Nanobody binding to a Chloroflexota N-acetyltransferase

This site on an N-acetyltransferase from Chloroflexota poses a problem of mixed chemistry. Its strands and loops place nonpolar side chains beside amides, charges and backbone groups, so a binder must cover greasy surface without stranding polar atoms away from water. All structures and binding effects described here come from computer modelling, not measurement.

Target sequence: MDSEQIEVKNNPEKNRFEVILGDQIAMVQYMIAGKNIVFTHTEVPPEFEGKGIAGKMARVALDFAKDEGYRVQALCPFIAAYVRRHPEYQTITWGY

Starting nanobody: QVQLQESGGGLVQAGGSLRLSCAKSGRTYSSFIMGWFRQAPGKEREFVAAIYSDTGKTNYADSVKGRFTILRDKGMNTAYLQMNSLEPEDTAVYYCAALPILSSDYIVGTFWGQGTQVTVSS

Co-folded model of the target and the binder:
Amino acid sequence: MDSEQIEVKNNPEKNRFEVILGDQIAMVQYMIAGKNIVFTHTEVPPEFEGKGIAGKMARVALDFAKDEGYRVQALCPFIAAYVRRHPEYQTITWGY
Amino acid sequence: QVQLQESGGGLVQAGGSLRLSCAKSGRTYSSFIMGWFRQAPGKEREFVAAIYSDTGKTNYADSVKGRFTILRDKGMNTAYLQMNSLEPEDTAVYYCAALPILSSDYIVGTFWGQGTQVTVSS
Repeated sequence: MDSEQIEVKNNPEKNRFEVILGDQIAMVQYMIAGKNIVFTHTEVPPEFEGKGIAGKMARVALDFAKDEGYRVQALCPFIAAYVRRHPEYQTITWGY
Repeated sequence: QVQLQESGGGLVQAGGSLRLSCAKSGRTYSSFIMGWFRQAPGKEREFVAAIYSDTGKTNYADSVKGRFTILRDKGMNTAYLQMNSLEPEDTAVYYCAALPILSSDYIVGTFWGQGTQVTVSS
């Protein structure tokens, strides 16, 4: 299964982006405060590693922030590292 | 400039309880998100809990729901993390964070404390 077939869903009731495959879940947790989205935590089960799932979740989450007009606070180390490597998201992220 | 000082860490047996405190000082803002993060050896820092200063709304990591409670004092100078039913996997350095919110509804940035060690022995 490659990352292009994997659906990343926004679950606003739980404040997270998630990928569910069978009984396993990967997610990026966030908080919304005013004009900001704060990415707090990323979890990826070991079974999902090496499949590009975490990178796809980061892209979907950051594109959501861009499309909705949020300023990003990247407290999660994974999202912070992703933004550092992908300059197109730096303009919407605090600290750049 | 916001300064944060954690306290209350220590060694506790599994099943025990501990209360962490985070004292905030320096520049005053009308609204904050206050939070707790932790970092275990060899792992990345992870979110534990947060509270909105204006509404009192809370958020928790799934791993701590039902066991940990984030609290604030009325002056919002101190946030607390009440940790019950502690397990060895809760062992970490716990960091307080503050995200002040401007009247424009933008977060200024993130301020961190120095961390306090919590060790849960079996």

Numbering runs sequentially along each chain rather than by an antibody scheme. Initially, the binder's CDR1 and CDR2 loops cover target Met31 and Ala33, its CDR3 reaches Ala33, Asn36, Val38, Gln73 and Leu75, and its framework adds contacts including Thr40, His41 and Leu75. Each round changes the reference, the best nanobody so far, beginning with the starting design.

1. What does Y52I+L99P+Y106F do? Result: It is predicted to diminish binding greatly. In the reference, binder Tyr52 in CDR2 hydrogen-bonds to the backbone of target Ile32, and Leu99 in CDR3 rests against target Val38 and Leu75. The variant has no reliable pose, but isoleucine lacks the hydroxyl and proline may distort CDR3.

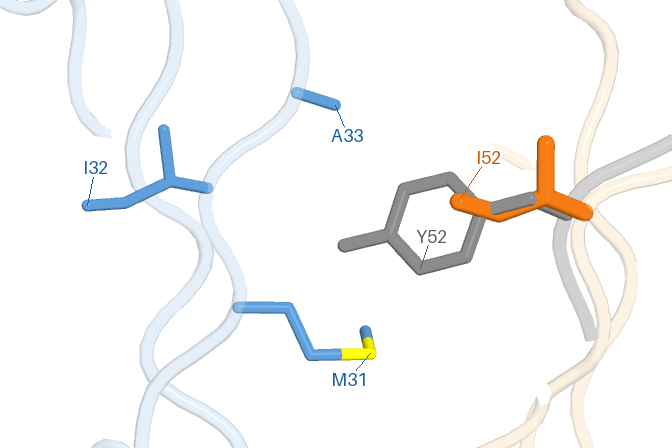
Y52I is overlaid on the reference pose near target Met31, Ile32 and Ala33, with the old side chain gray, the new orange and the target blue. In every panel, a dashed line is a polar contact in that particular model; the text goes by what most predictions agree on, which may be fewer bonds.

2. How does Y52F+L99Y+D105Y+G109A fare? Result: Predicted binding diminishes sharply. Phenylalanine keeps the ring of binder Tyr52 without its hydrogen-bonding group, while the CDR3 changes all add bulk. Crowding near target Leu75 is possible, though the new contacts are uncertain.

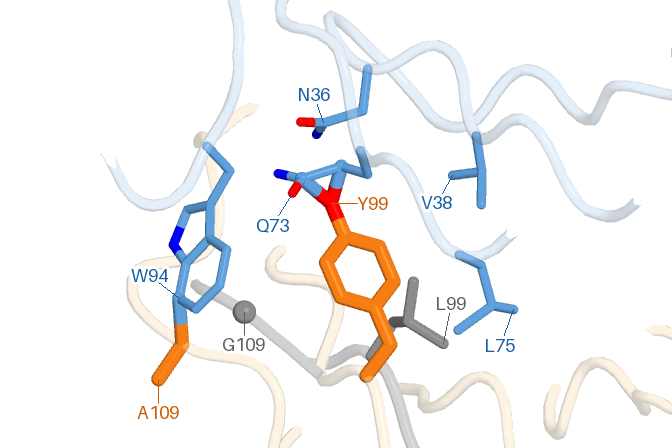
L99Y and G109A appear with target Val38, Gln73, Leu75 and Trp94.

3. What follows from Y52N+D105N+Y106R? Result: These changes are predicted to diminish binding. Asparagine can hydrogen-bond but may be too short to replace binder Tyr52 at target Ile32. With no dependable placement, that effect cannot be separated from making CDR3 more positive.

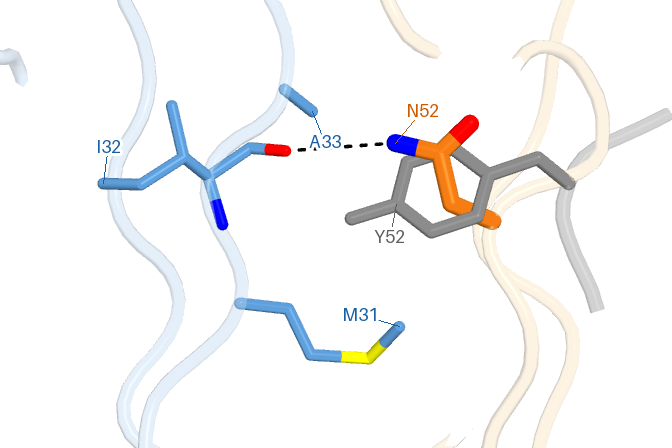
Y52N is shown beside target Met31, Ile32 and Ala33.

4. What is the effect of Y52F+L99I+Y106N? Result: Binding is predicted to diminish. The binder loses the Tyr52 hydroxyl, and isoleucine alters the branching where Leu99 meets target Val38 and Leu75. Either could matter, but the model cannot settle on a pose.

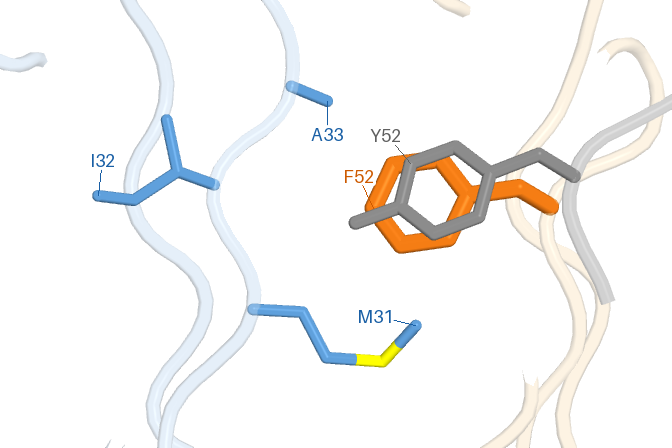
Y52F is drawn with target Met31, Ile32 and Ala33.

5. How does N59Q+D105I+V108T compare with the reference? Result: It is expected to diminish binding. Binder Asn59 in CDR2 lies against target Met31, whereas Asp105 and Val108 only graze target Lys35 and Trp94, respectively. A longer amide may fit less well, although no trustworthy pose confirms this.

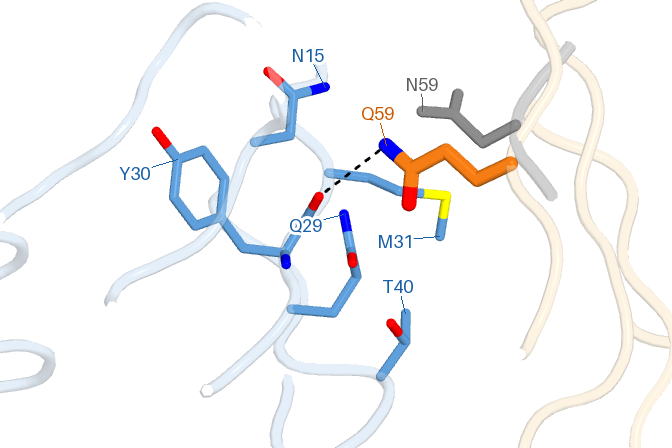
N59Q appears among target Gln29, Tyr30, Met31 and Thr40.

6. What happens with A50L+Y52F+I101M+Y106Q? Result: The set is predicted to diminish binding severely. Binder Ala50 sits against target Met31, and binder Ile101 against target Ala33. The new geometry is unresolved, but longer side chains might crowd this patch, compounding the loss of the Tyr52 hydroxyl.

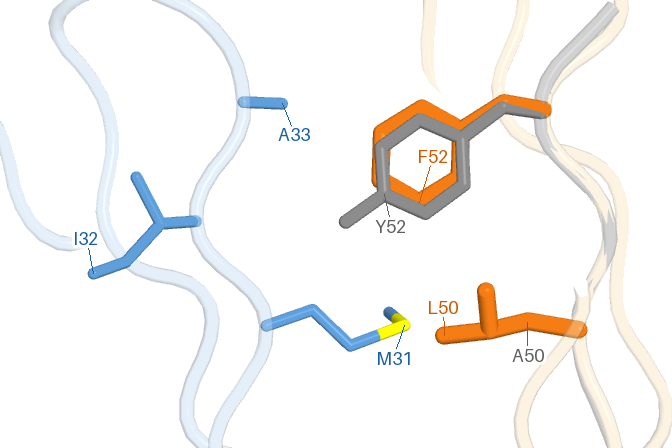
Y52F and A50L are overlaid on the reference pose beside target Met31, Ile32 and Ala33.

7. What does L99A+I107F+T110F do? Result: Modelled binding diminishes. Binder Leu99 and Thr110 both contact target Leu75, while Ile107 lies along target Asn36 and Gln73. Shrinking one side chain and adding two rings may spoil the fit of CDR3, whose new position is uncertain.

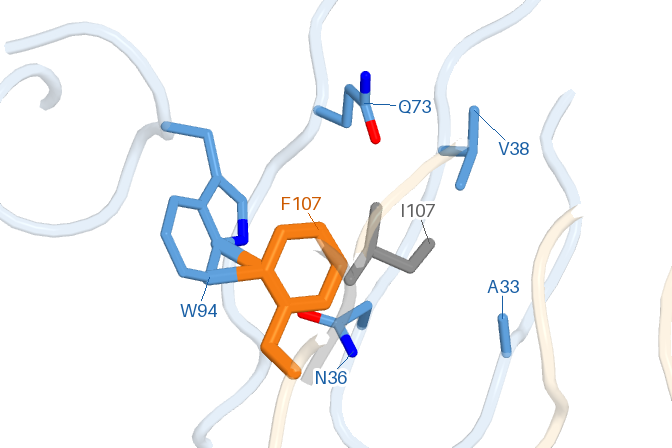
I107F is shown with target Asn36, Val38, Gln73 and Trp94.

8. How does I33A+N59P+I107E fare? Result: It is predicted to diminish binding. Binder Ile33 in CDR1 covers target Met31 and Ala33, and binder Asn59 also meets Met31. No clear pose emerges, but replacing both isoleucines removes nonpolar surface, and proline may strain the backbone.

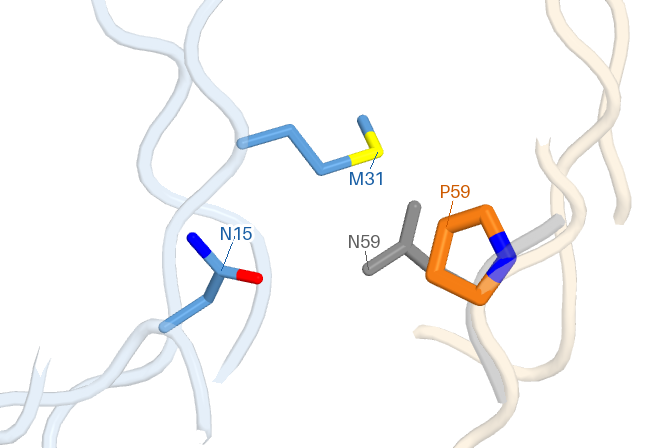
N59P is overlaid on the reference pose near target Asn15 and Met31.

9. What follows from D105G+G109V+T110R? Result: This combination is predicted to boost binding greatly and becomes the reference. Where binder Asp105 only grazes target Lys35, Gly105 makes a backbone-to-backbone hydrogen bond with it and also bonds to target Asn36. Glycine's flexibility may permit this approach. Binder Arg110 keeps threonine's contact with target Leu75, reaches Trp94 and hydrogen-bonds to Gln73, plausibly because its long stem and polar tip suit the mixed surface. Binder Val109 only brushes Trp94, Leu99 loosens from target Val38 and Leu75, and Tyr106 now lies against target Lys35 and Arg71. No single change can be credited.

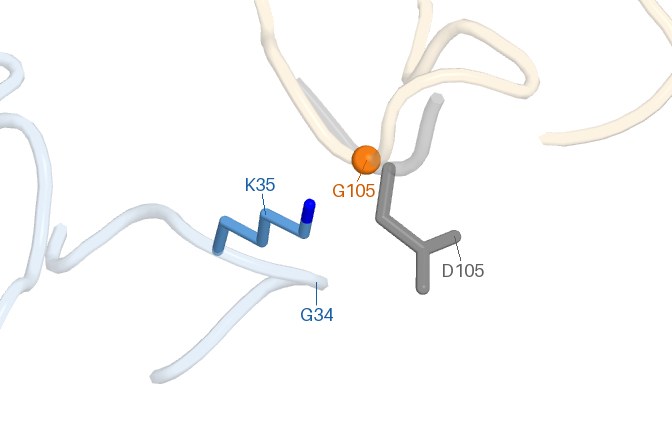
D105G appears beside target Gly34 and Lys35.

10. What is the effect of Y52L+S104R+Y106V+V108L? Result: Predicted binding diminishes steeply. Binder Leu52 loses tyrosine's hydrogen bond and close fit along target Met31 to Ala33, and Val106 gives up the packing against target Lys35 and Arg71. Binder positions 104 and 108 keep their backbone hydrogen bonds, so the lost tyrosines are the likelier cause. New contacts from binder Asn59 and Leu99 do not compensate.

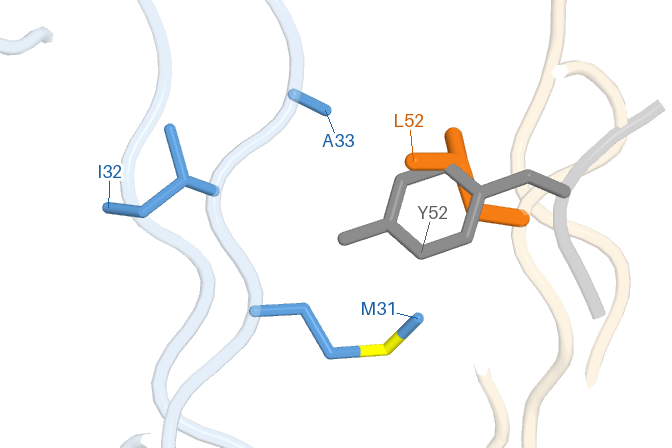
Y52L is drawn with target Met31, Ile32 and Ala33.

11. What happens with Y52M+L99V+Y106W? Result: Binding is predicted to diminish greatly. Methionine cannot reproduce the hydroxyl bond of binder Tyr52, and tryptophan may be too broad for the place of Tyr106 against target Lys35 and Arg71. Without a reliable pose, both explanations are tentative.

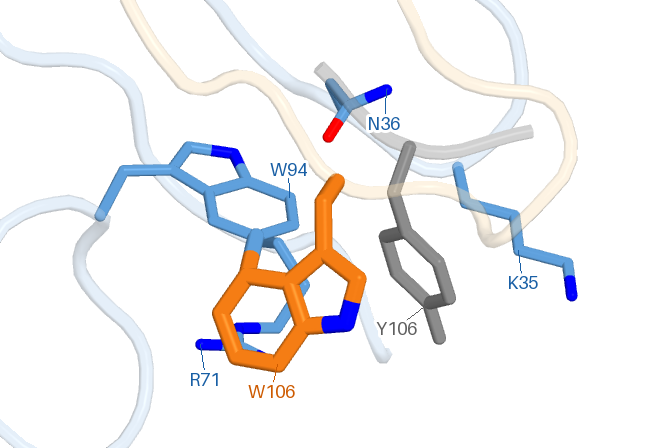
Y106W appears with target Lys35, Asn36, Arg71 and Trp94.

12. How does Y52F+Y106E+I107L compare? Result: It is expected to diminish binding sharply. Glutamate at binder position 106 might seem suited to target Lys35 and Arg71, but it sacrifices the ring that lies against them. The binder also loses the Tyr52 hydroxyl and reshapes the side chain facing target Asn36 and Gln73. Its new contacts cannot be assigned.

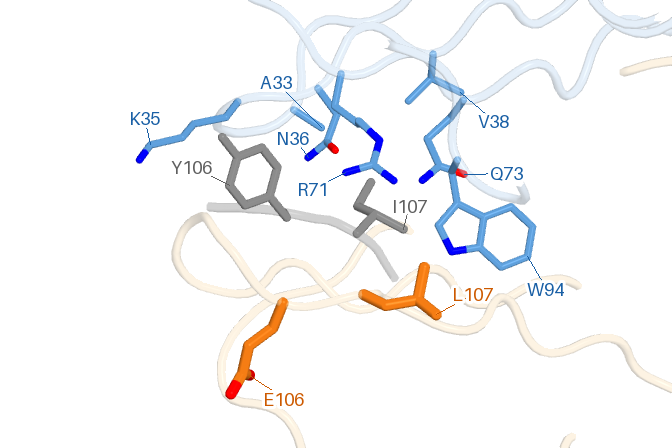
I107L and Y106E are overlaid on the reference pose near target Lys35, Asn36, Arg71 and Gln73.

13. What does Y52G+Y106T+I107L+R110I do? Result: Computed binding diminishes greatly. Both binder tyrosines lose their rings, and isoleucine cannot supply the hydrogen bond from Arg110 to target Gln73. Several anchors probably go at once, and the complex is poorly defined.

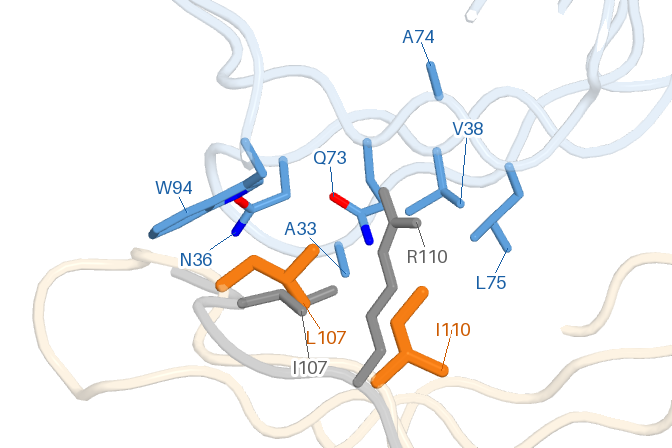
I107L and R110I are shown with target Asn36, Gln73, Leu75 and Trp94.

14. How does I101L+L102D+S104R+V109A fare? Result: It is predicted to boost binding and is carried forward as the reference. Local contacts explain little. Binder Leu101 still meets target Ala33, Asp102 has no consistent partner, Arg104 loses serine's backbone bond to target Lys35, and Ala109 only skims target Trp94. Elsewhere, binder Asn59 gains hydrogen bonds to target Thr40 and the Tyr30 backbone. Binder Tyr52 shifts its bond from the backbone of target Ile32 to that of Gly34 and, like binder Ile33, loses its packing against target Met31. The changes may therefore act together by reseating the nanobody.

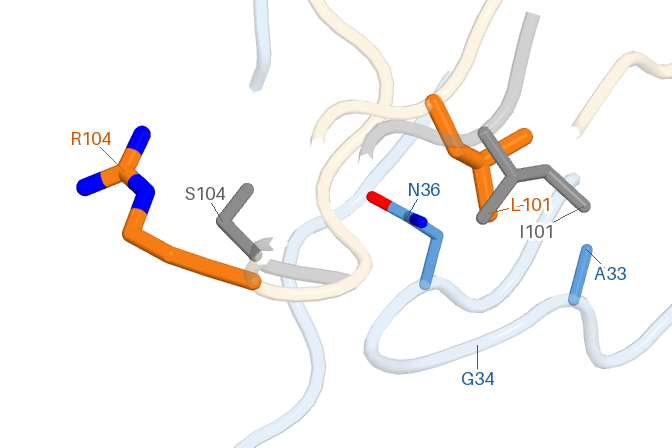
I101L and S104R appear beside target Ala33, Gly34 and Asn36.

15. What follows from Y106D+V108F+A109M? Result: The changes are predicted to diminish binding severely. Binder Asp106 loses tyrosine's packing against target Lys35 and Arg71, suggesting that opposite charge is no substitute for the ring. Binder Phe108 gains a backbone bond to target Trp94, but Met109 remains peripheral, and binder Asn59 and Arg110 lose their bonds to target Thr40 and Gln73, respectively.

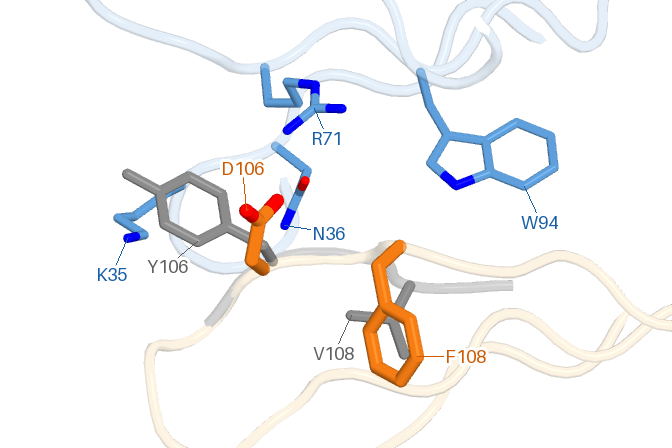
Y106D and V108F are drawn with target Lys35, Asn36, Arg71 and Trp94.

16. What is the effect of A50G+L101H+Y106E+R110I? Result: Predicted binding diminishes sharply. In the reference, binder Arg110 bonds to target Gln73 and the Ala74 backbone, which an isoleucine side chain cannot do. The other changes remove a methyl beside target Met31, add polarity beside Ala33 and take the ring from Lys35 and Arg71. An uncertain pose leaves their contributions unclear.

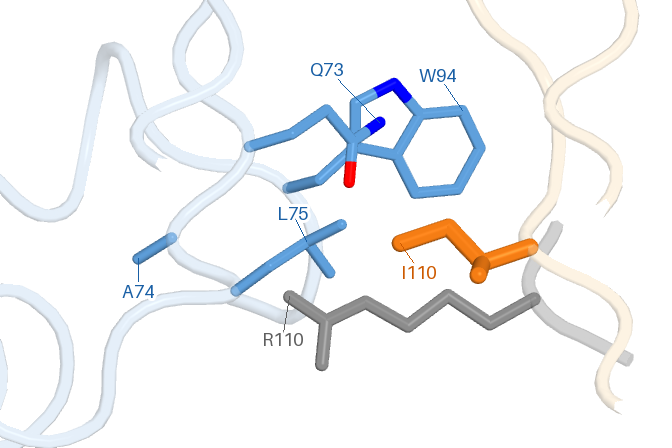
R110I appears with target Gln73, Ala74, Leu75 and Trp94.

17. What happens with L99F+G105D+A109G+R110T? Result: Binding is expected to diminish greatly. Binder Asp105 keeps a bond to target Asn36 but loses the backbone pairing with Lys35, and Thr110 only grazes target Gln73 and Leu75. Binder Phe99 retains Leu75 but not Gln73, while Leu101 leaves target Ala33. Because binder Tyr52 and Tyr106 remain, this supports a role for Gly105 and Arg110, without isolating either.

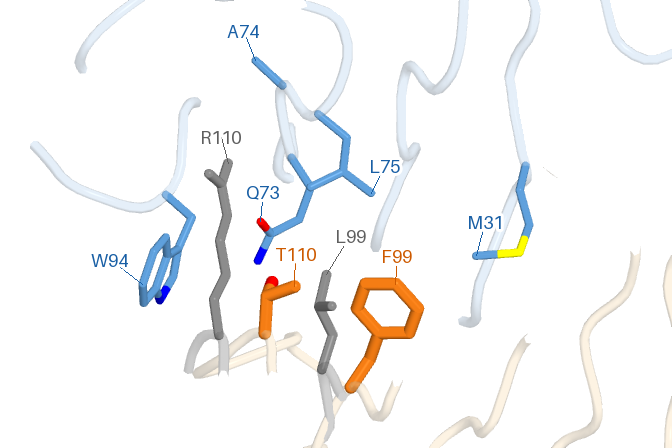
R110T and L99F are shown near target Gln73, Ala74, Leu75 and Trp94.

18. How does L99D+L101I+Y106V+A109V compare? Result: Modelled binding diminishes steeply. Binder Ile101 and Val109 both occur in an earlier reference, so suspicion falls on the charge placed beside target Leu75 and the ring removed from target Lys35 and Arg71. No dependable pose is available to check this.

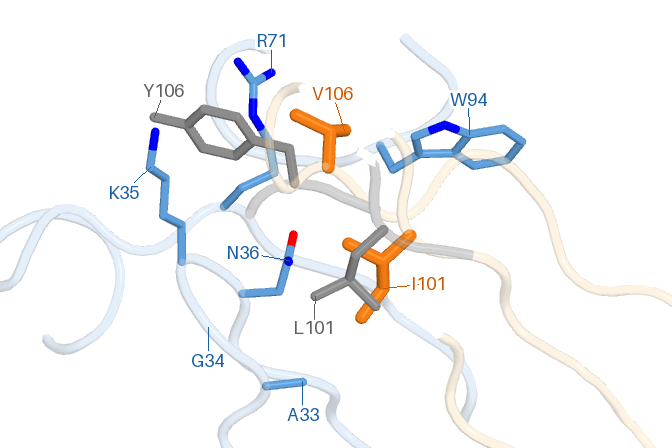
Y106V and L101I appear with target Ala33, Lys35, Asn36 and Arg71.

19. What does Y52F+S103D+A109G+R110T do? Result: It is predicted to diminish binding greatly. Binder Phe52 contacts target Met31 and Ala33 but loses the bond to Gly34. Binder Thr110 holds target Gln73 and Leu75 yet loses Ala74 and Trp94, probably for lack of reach. Binder Asn59 also loses its hydrogen bonds, while positions 103 and 109 make little contact before or after.

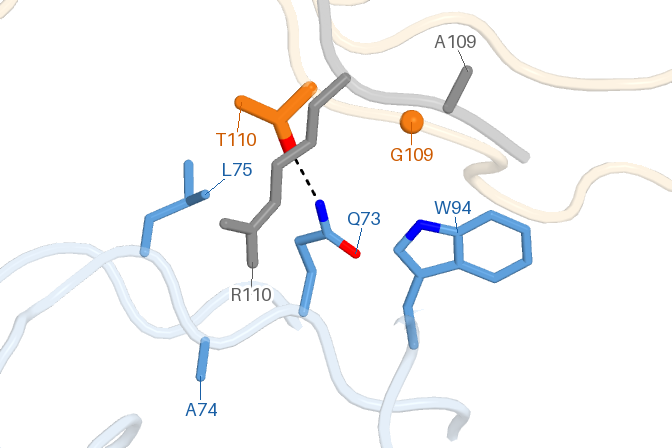
R110T and A109G are drawn with target Gln73, Ala74, Leu75 and Trp94.

The best design is the reference from round 14, which carries I101L+L102D+S104R+D105G+G109A+T110R and is predicted to bind far better than the start.

Final sequence: QVQLQESGGGLVQAGGSLRLSCAKSGRTYSSFIMGWFRQAPGKEREFVAAIYSDTGKTNYADSVKGRFTILRDKGMNTAYLQMNSLEPEDTAVYYCAALPLDSRGYIVARFWGQGTQVTVSS

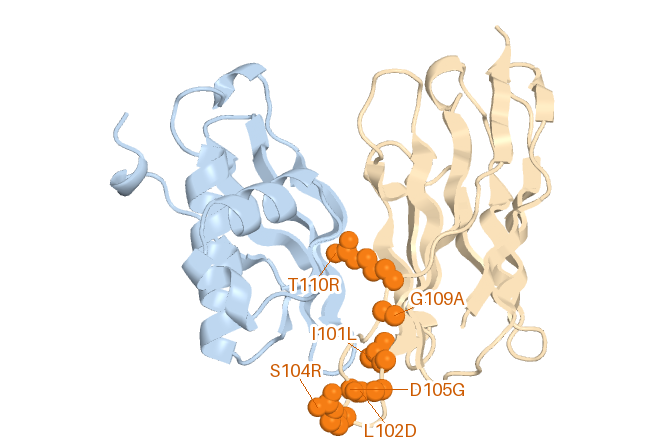
The final complex shows the target in pale blue and the binder in pale orange, with side chains that differ from the start as orange spheres.

The predictions favor a binder that combines packing with hydrogen bonds to the target's backbone. In CDR3, that means a flexible glycine at 105 beside target Lys35 and Asn36, tyrosine at 106 against Lys35 and Arg71, and isoleucine at 107 along Asn36 and Gln73. A long arginine at 110 spans target Gln73, Ala74, Leu75 and Trp94, while aliphatic residues at 99 and 101 cover Leu75 and Ala33.

In CDR2, they favor alanine at 50 against target Met31, tyrosine at 52 for the backbone around Ala33, and asparagine at 59 for Tyr30 and Thr40. Binder Ile33 and the untested framework residues Phe37 and Phe47 add nonpolar contact.

The predictions argue against replacing binder Tyr52 or Tyr106, even with other aromatics, trading the ring at 106 for an acid, shortening Arg110, or putting charge or proline at 99. Since every round combines several changes, these preferences for individual positions remain inferences.